Shaping a nanobody against an alphaproteobacterial DNA-binding protein

The target, a DNA-binding protein from Alphaproteobacteria or possibly one domain of it: MDIRDIFAQNIRRVRRQRGVSQEELASLANIDRTYVSALERSVYSASLDVVASIAKALDVEPHELLLKSRRN

The starting binder, a 120-residue nanobody: QVQLQESGGGLVQPGGSLRLSCTASESISSLLSMGWYRQISGKERELVARIWRGGTYTDYSDSVKGRFTITRDNTKNTVYLQMNSLKRGDTAVYYCNARRIVSGSVEDIWGQGTQVTVSS

The predicted pose of the binder on its target:
Amino acid sequence: MDIRDIFAQNIRRVRRQRGVSQEELASLANIDRTYVSALERSVYSASLDVVASIAKALDVEPHELLLKSRRN
Amino acid sequence: QVQLQESGGGLVQPGGSLRLSCTASESISSLLSMGWYRQISGKERELVARIWRGGTYTDYSDSVKGRFTITRDNTKNTVYLQMNSLKRGDTAVYYCNARRIVSGSVEDIWGQGTQVTVSS
Repeated sequence: MDIRDIFAQNIRRVRRQRGVSQEELASLANIDRTYVSALERSVYSASLDVVASIAKALDVEPHELLLKSRRN
Repeated sequence: QVQLQESGGGLVQPGGSLRLSCTASESISSLLSMGWYRQISGKERELVARIWRGGTYTDYSDSVKGRFTITRDNTKNTVYLQMNSLKRGDTAVYYCNARRIVSGSVEDIWGQGTQVTVSS
């Protein structure tokens, strides 16, 4: 599984758990909503700064967004 | 401006139960999260339990897992903390917290606190 797929799946999972829309996540992370959508579709490779910004917006550590889910 | 009012604190014996309530002055359905923090005397305020918008995902500190349950009732703009199997170490001031997203940032809103004392 590609790291971009892992990141995309983790963003979607955590965002939905917190009840945060893609638009709200984009606002909190100071990036475009279309970029959030593209990341959740594994289209782009995010920079470390973007990973950190999304993790901060979702109140998780950056590494949590990069780990494979063993149980979904 | 959202205001939070806690109730339900008090004195209880070890092993006993209490139910805390926190009522918001406005609709809670749009708030990012609601929850409870506590301040044990001489320590920093710590998370106890939190329920996120959508109502199905919750966070608990390890020290209260299995004993405390957080729930929300959007029709009453209220969140509840059911505290079972209380221990002396649960003695603290319990603060209701709400978070909302405002202009691309998260705002914390705090209640005044309610005392919970667990004593034999």

The site takes in the target's helical residues R16, Q17, R18, E23, E24, S27, L28, A57 and L58, and its loop residues G19, V20, S21 and D59. Both chains are numbered sequentially, with no antibody scheme. Each step changes the nanobody and is compared with the working design, the best so far. Every structure and binding effect here is inferred by computation, not observed.

1. What happens with I101→N and S105→L in CDR3? The variant is a poorer predicted binder. I101 lies against the target's E24 and L28, while S105 only grazes L28; after the changes, the nanobody cannot be placed reliably. Polar asparagine may suit that leucine surface badly, though the two changes cannot be separated.

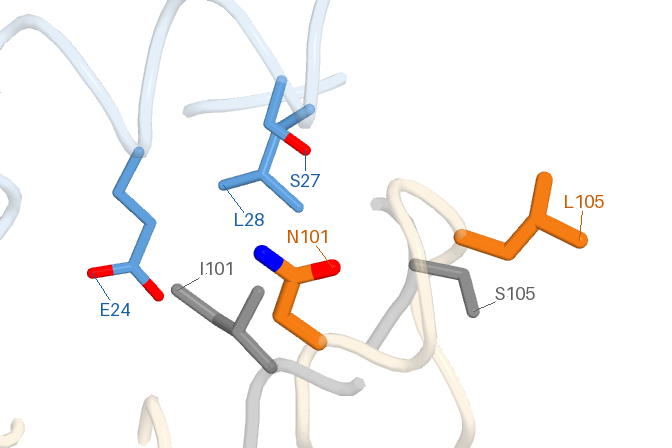
I101→N and S105→L near the target's E24, S27 and L28, with old side chains gray, new ones orange and target residues blue. Here and below, any dashes link polar atoms that lie close in one sampled model; the text counts only contacts that most of the models share.

2. How does R50→K in CDR2 fare together with S105→Y? The pair makes a poorer predicted binder. R50 forms a salt bridge with the target's D59, and the variant's position is uncertain. Lysine keeps the charge with less reach, while tyrosine adds bulk at the interface's edge. Either could be responsible.

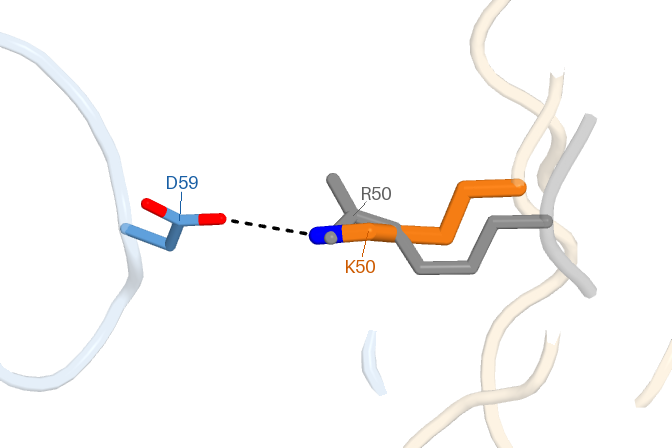
R50→K beside the target's D59.

3. What comes of W52→D and Y57→T, both in CDR2? A poorer predicted binder results. W52 rests on the target's R18 and Y57 on its Q17, but their replacements yield no dependable pose. Aspartate could in principle pair with arginine, yet removing both rings probably costs too much contact surface.

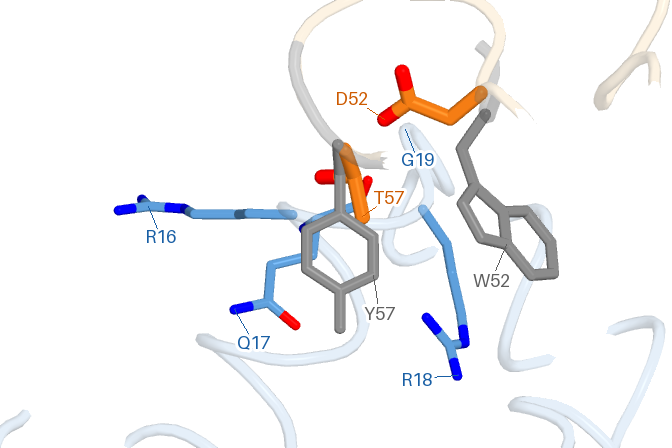
W52→D and Y57→T overlaid near the target's R16, Q17, R18 and G19.

4. What does W52→N do alone? It gives a poorer predicted binder. The contact with the target's R18 gives way to an uncertain pose, and here the effect belongs to one position. A small amide likely cannot replace the broad face that tryptophan offers an arginine side chain.

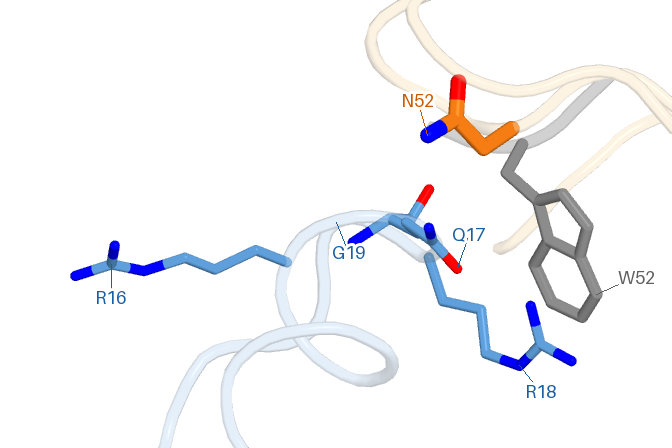
W52→N overlaid near the target's R16, Q17, R18 and G19.

5. And W52→V? This too is a poorer predicted binder, with no trustworthy placement. Valine is nonpolar but short, and lacks the ring that meets the target's R18. Hydrophobicity alone therefore seems insufficient; size and a flat shape probably count.

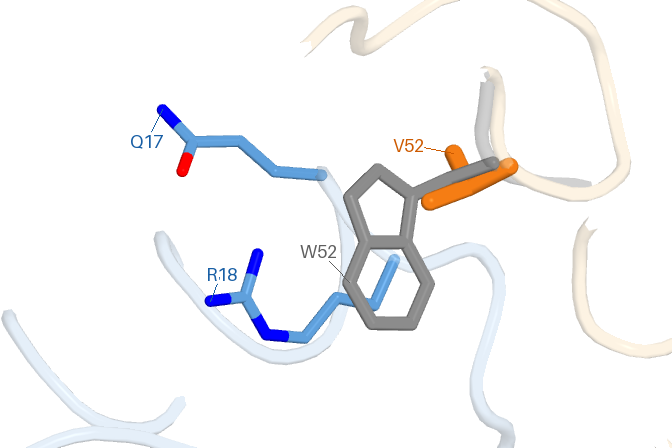
W52→V overlaid near the target's Q17 and R18.

6. What follows from W52→E, Y57→L, R99→H and G104→M together? The combination is a poorer predicted binder. It alters the residues meeting the target's R18 and Q17, the CDR3 arginine paired with the target's D59, and a glycine skimming its S27 and L28. No clear pose emerges. Losing W52 could be enough, leaving the other changes untested on their own.

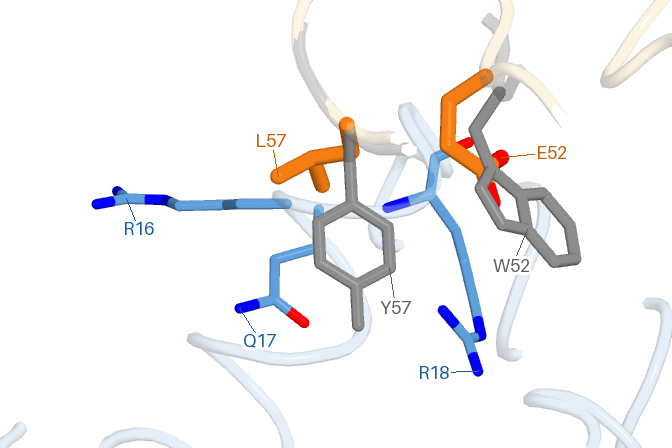
W52→E and Y57→L overlaid near the target's R16, Q17 and R18.

7. How do R99→F and G104→K play out in CDR3? They leave a poorer predicted binder, and the starting design remains the working design. Phenylalanine cannot keep R99's salt bridge to the target's D59, and lysine puts a long, charged chain where glycine brushes S27 and L28. With the new pose unresolved, neither explanation is established.

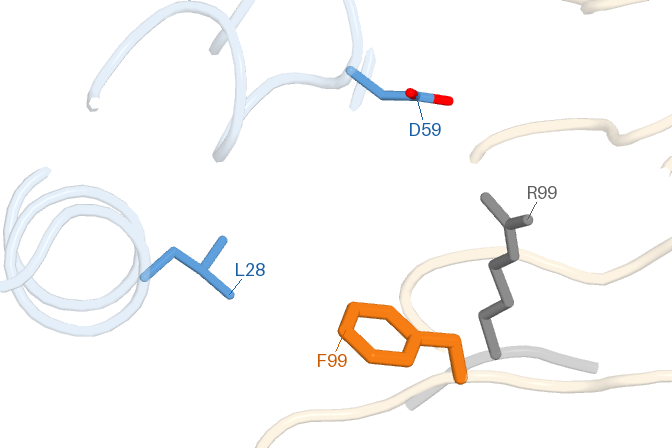
R99→F near the target's L28 and D59.

8. What about L31→F, R50→K, T58→I and I101→Y? The result is a better predicted binder, and all four changes enter the working design. The pose shifts. Where I101 met the target's E24 and L28, Y101 lies along E23, E24 and S27 and hydrogen-bonds to E23, as a ring with a hydroxyl can. K50 keeps the salt bridge to the target's D59 and also presses against it, while R99 loses its own. The nanobody's L32 gains the target's E24 and L28, and W52 gains V20. Positions 31 (CDR1) and 58 (CDR2) make no lasting contact before or after. No single change can claim the gain.

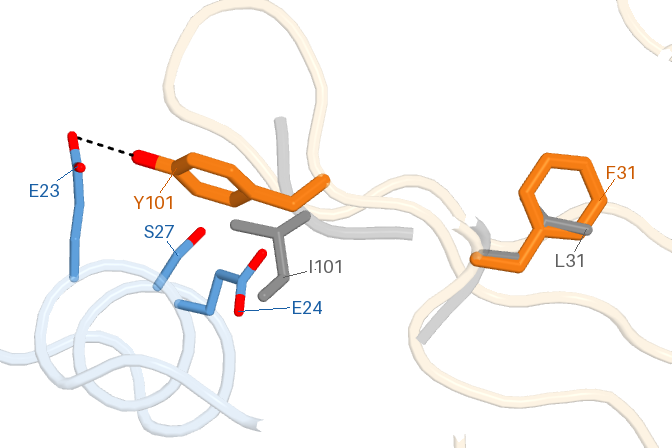
I101→Y and L31→F near the target's E23, E24 and S27, with the old binder laid onto the new pose.

9. What if K50→R and Y101→I restore two original residues? The reversal is a poorer predicted binder. R50 still pairs with the target's D59 but fits less closely. I101 touches the target's E24, S27 and L28 but cannot hydrogen-bond to E23, and the nanobody's V106 loses its contact and backbone hydrogen bond with S27. At least one of K50 and Y101 evidently contributes.

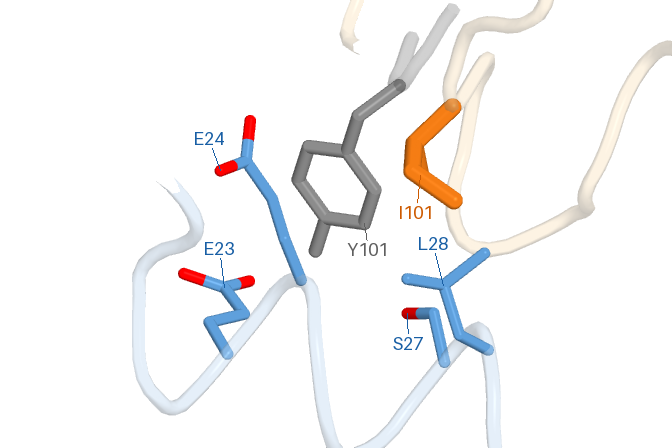
Y101→I near the target's E23, E24, S27 and L28.

10. Where do W52→Y, I58→E, Y101→F and S105→R lead? To a far poorer predicted binder, with no reliable pose. W52 covers the target's R18, V20, L58 and D59, and tyrosine offers a smaller ring. Phenylalanine lacks Y101's hydroxyl for the target's E23. I58 has no steady contact and S105 just brushes S27, but both become charged. The damage cannot be assigned among them.

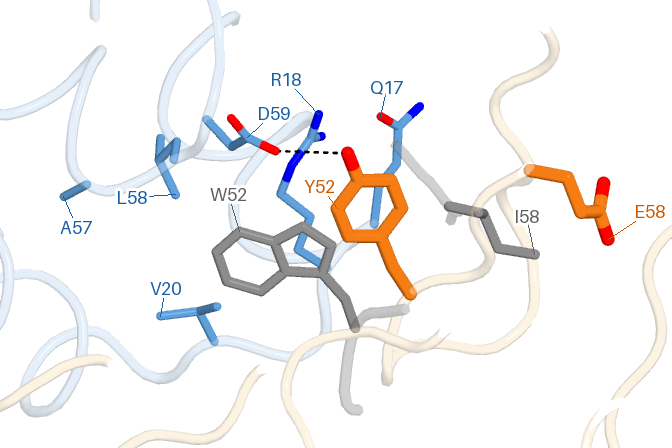
W52→Y and I58→E near the target's Q17, R18, V20, A57, L58 and D59.

11. What is the effect of R53→H in CDR2? This single change makes a far poorer predicted binder. R53 hydrogen-bonds to the backbone of the target's G19 and forms a salt bridge with E24; with histidine, the placement becomes doubtful. Shorter and mostly uncharged, histidine probably cannot do both jobs.

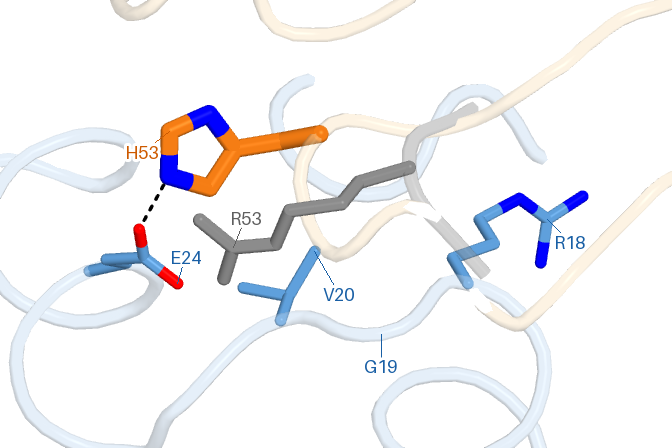
R53→H near the target's R18, G19, V20 and E24.

12. How do G54→A and Y57→Q fare in CDR2? They produce a far better predicted binder and join the working design. A54 keeps glycine's backbone-to-backbone hydrogen bond with the target's R18 and adds a snug contact, plausibly through its methyl group. Q57 still lies against R18 but lacks tyrosine's hydrogen bond to it. Closer packing at 54 or less bulk at 57 could explain the gain.

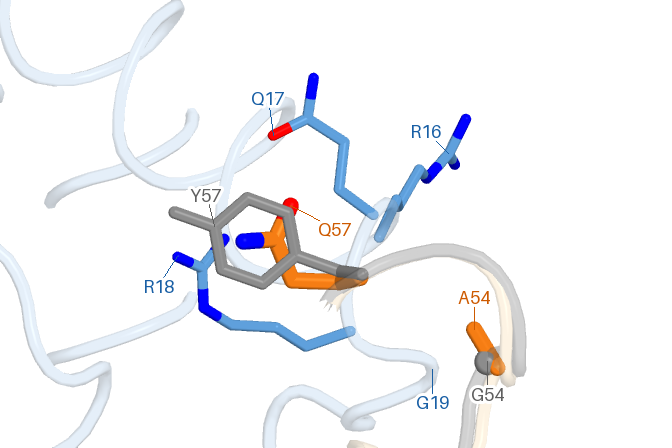
G54→A and Y57→Q near the target's R16, Q17, R18 and G19.

13. What does S105→R do by itself? It is about equal as a predicted binder, so S105 stays. Serine and arginine alike only graze the target's S27. The position seems peripheral, which suggests that the other changes caused the loss in step 10.

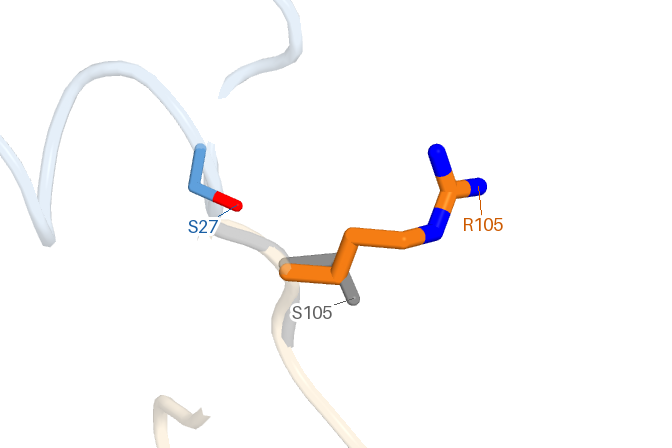
S105→R beside the target's S27.

14. What happens with D59→R in the nanobody's CDR2? The variant is a far poorer predicted binder. The nanobody's D59 sits near the target's D59, so reversing its charge might be expected to remove a repulsion. Instead, the pose becomes uncertain, and the contacts do not say why. Arginine may be too bulky here, or too near the target's positive R18.

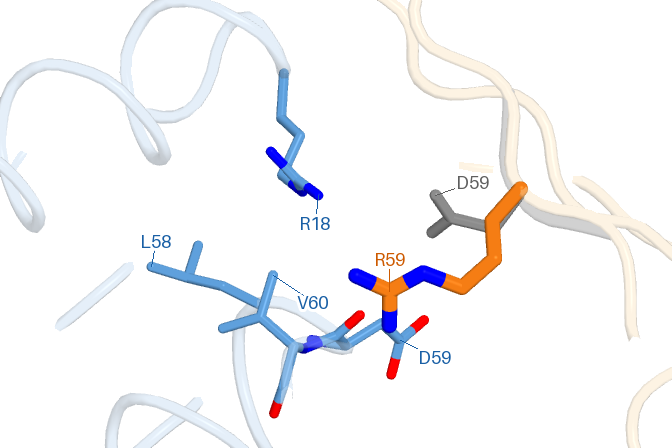
The nanobody's D59→R overlaid near the target's R18, L58, D59 and V60.

15. And Q57→V? A far better predicted binder emerges, and V57 enters the working design. Glutamine leans on the target's R18, whereas valine has no steady contact. The gains lie elsewhere: W52 reaches the target's L28 and hydrogen-bonds to its D59, T56 hydrogen-bonds to the backbone of its Q17, and the two chains' D59 residues are no longer close. The compact, branched side chain may let CDR2 settle more favorably.

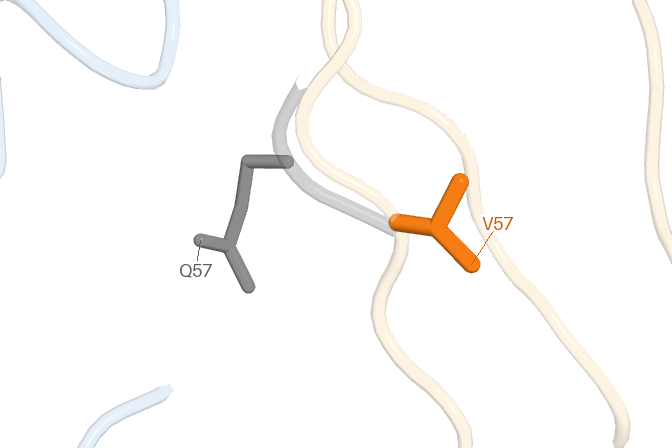
Q57→V, with the old binder laid onto the new pose and no target residue close enough to draw.

16. What comes of Y101→G? It yields a far poorer predicted binder. Tyrosine's hydrogen bond to the target's E23 and its contacts with E23, E24 and S27 give way to a faint touch on L28. The pose shifts, parting the nanobody's L32 from the target's E24, and W52 from V20 and L28. R99 regains its salt bridge to the target's D59 and bonds to the backbone of K56, without making up the loss. Y101 appears to hold the whole orientation.

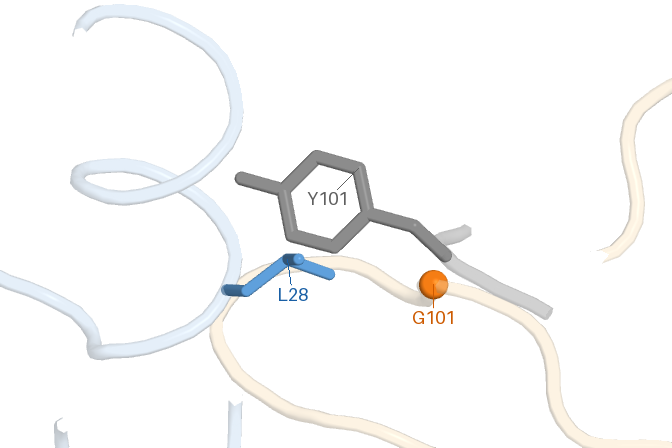
Y101→G near the target's L28, with the old binder laid onto the new pose.

17. How does I58→A turn out? It is a far poorer predicted binder, so I58 stays. By now isoleucine rests against the target's D59, a contact alanine does not keep. Hydrogen bonds vanish from W52 to the target's D59, from R53's backbone to R18, and from T56 to Q17. V57 moves against the target's Q17 and R18, and the two D59 residues draw close again. Isoleucine's bulk probably braces the arrangement reached in step 15.

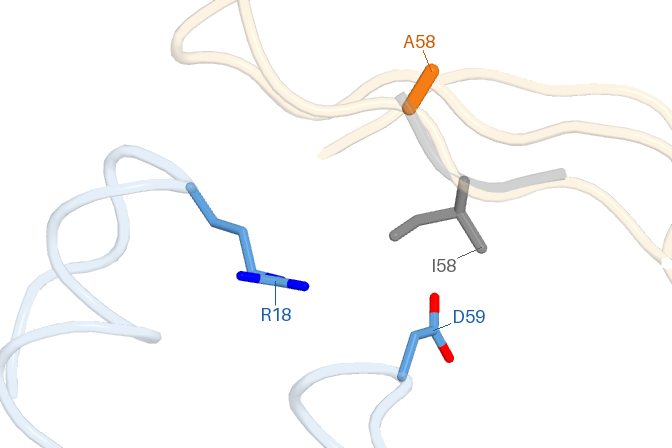
I58→A near the target's R18 and D59.

The best design overall comes from step 15. It carries L31→F, R50→K, G54→A, Y57→V, T58→I and I101→Y, and is a far better predicted binder than the start, with a confidently modelled interface.

Its sequence: QVQLQESGGGLVQPGGSLRLSCTASESISSFLSMGWYRQISGKERELVAKIWRAGTVIDYSDSVKGRFTITRDNTKNTVYLQMNSLKRGDTAVYYCNARRYVSGSVEDIWGQGTQVTVSS

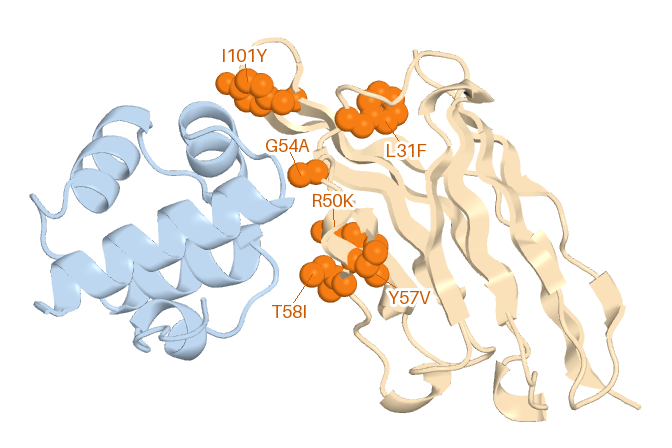
The whole final complex, with the target pale blue, the nanobody pale orange and side chains that differ from the start as orange spheres.

What does this target want from a binder? The predictions favor an interface centered on CDR2. A large aromatic, W52, covers the target's R18, V20, L28 and L58 and hydrogen-bonds to its D59. A long, positive R53 links the target's G19 backbone and E24. A small A54 fits against the target's R18, and T56 bonds to its Q17 backbone. The target's D59 is met by positive K50, bulky I58 and the hydrogen-bonding framework residue Y60. Position 57 does best with compact valine, even without touching the target.

Along the target's E23 to L28 stretch, the predictions favor tyrosine at 101, offering both a ring and a hydroxyl, supported by nonpolar L32 and V106. Position 105 tolerates serine or arginine, and the contribution of F31 is unknown.

They argue against shrinking the nanobody's W52, I58 or Y101, shortening R53 to histidine, or putting arginine at its position 59. An attractive contact is no guarantee: the best design does without R99's salt bridge, and restoring it at the expense of Y101 gives a far poorer predicted binder.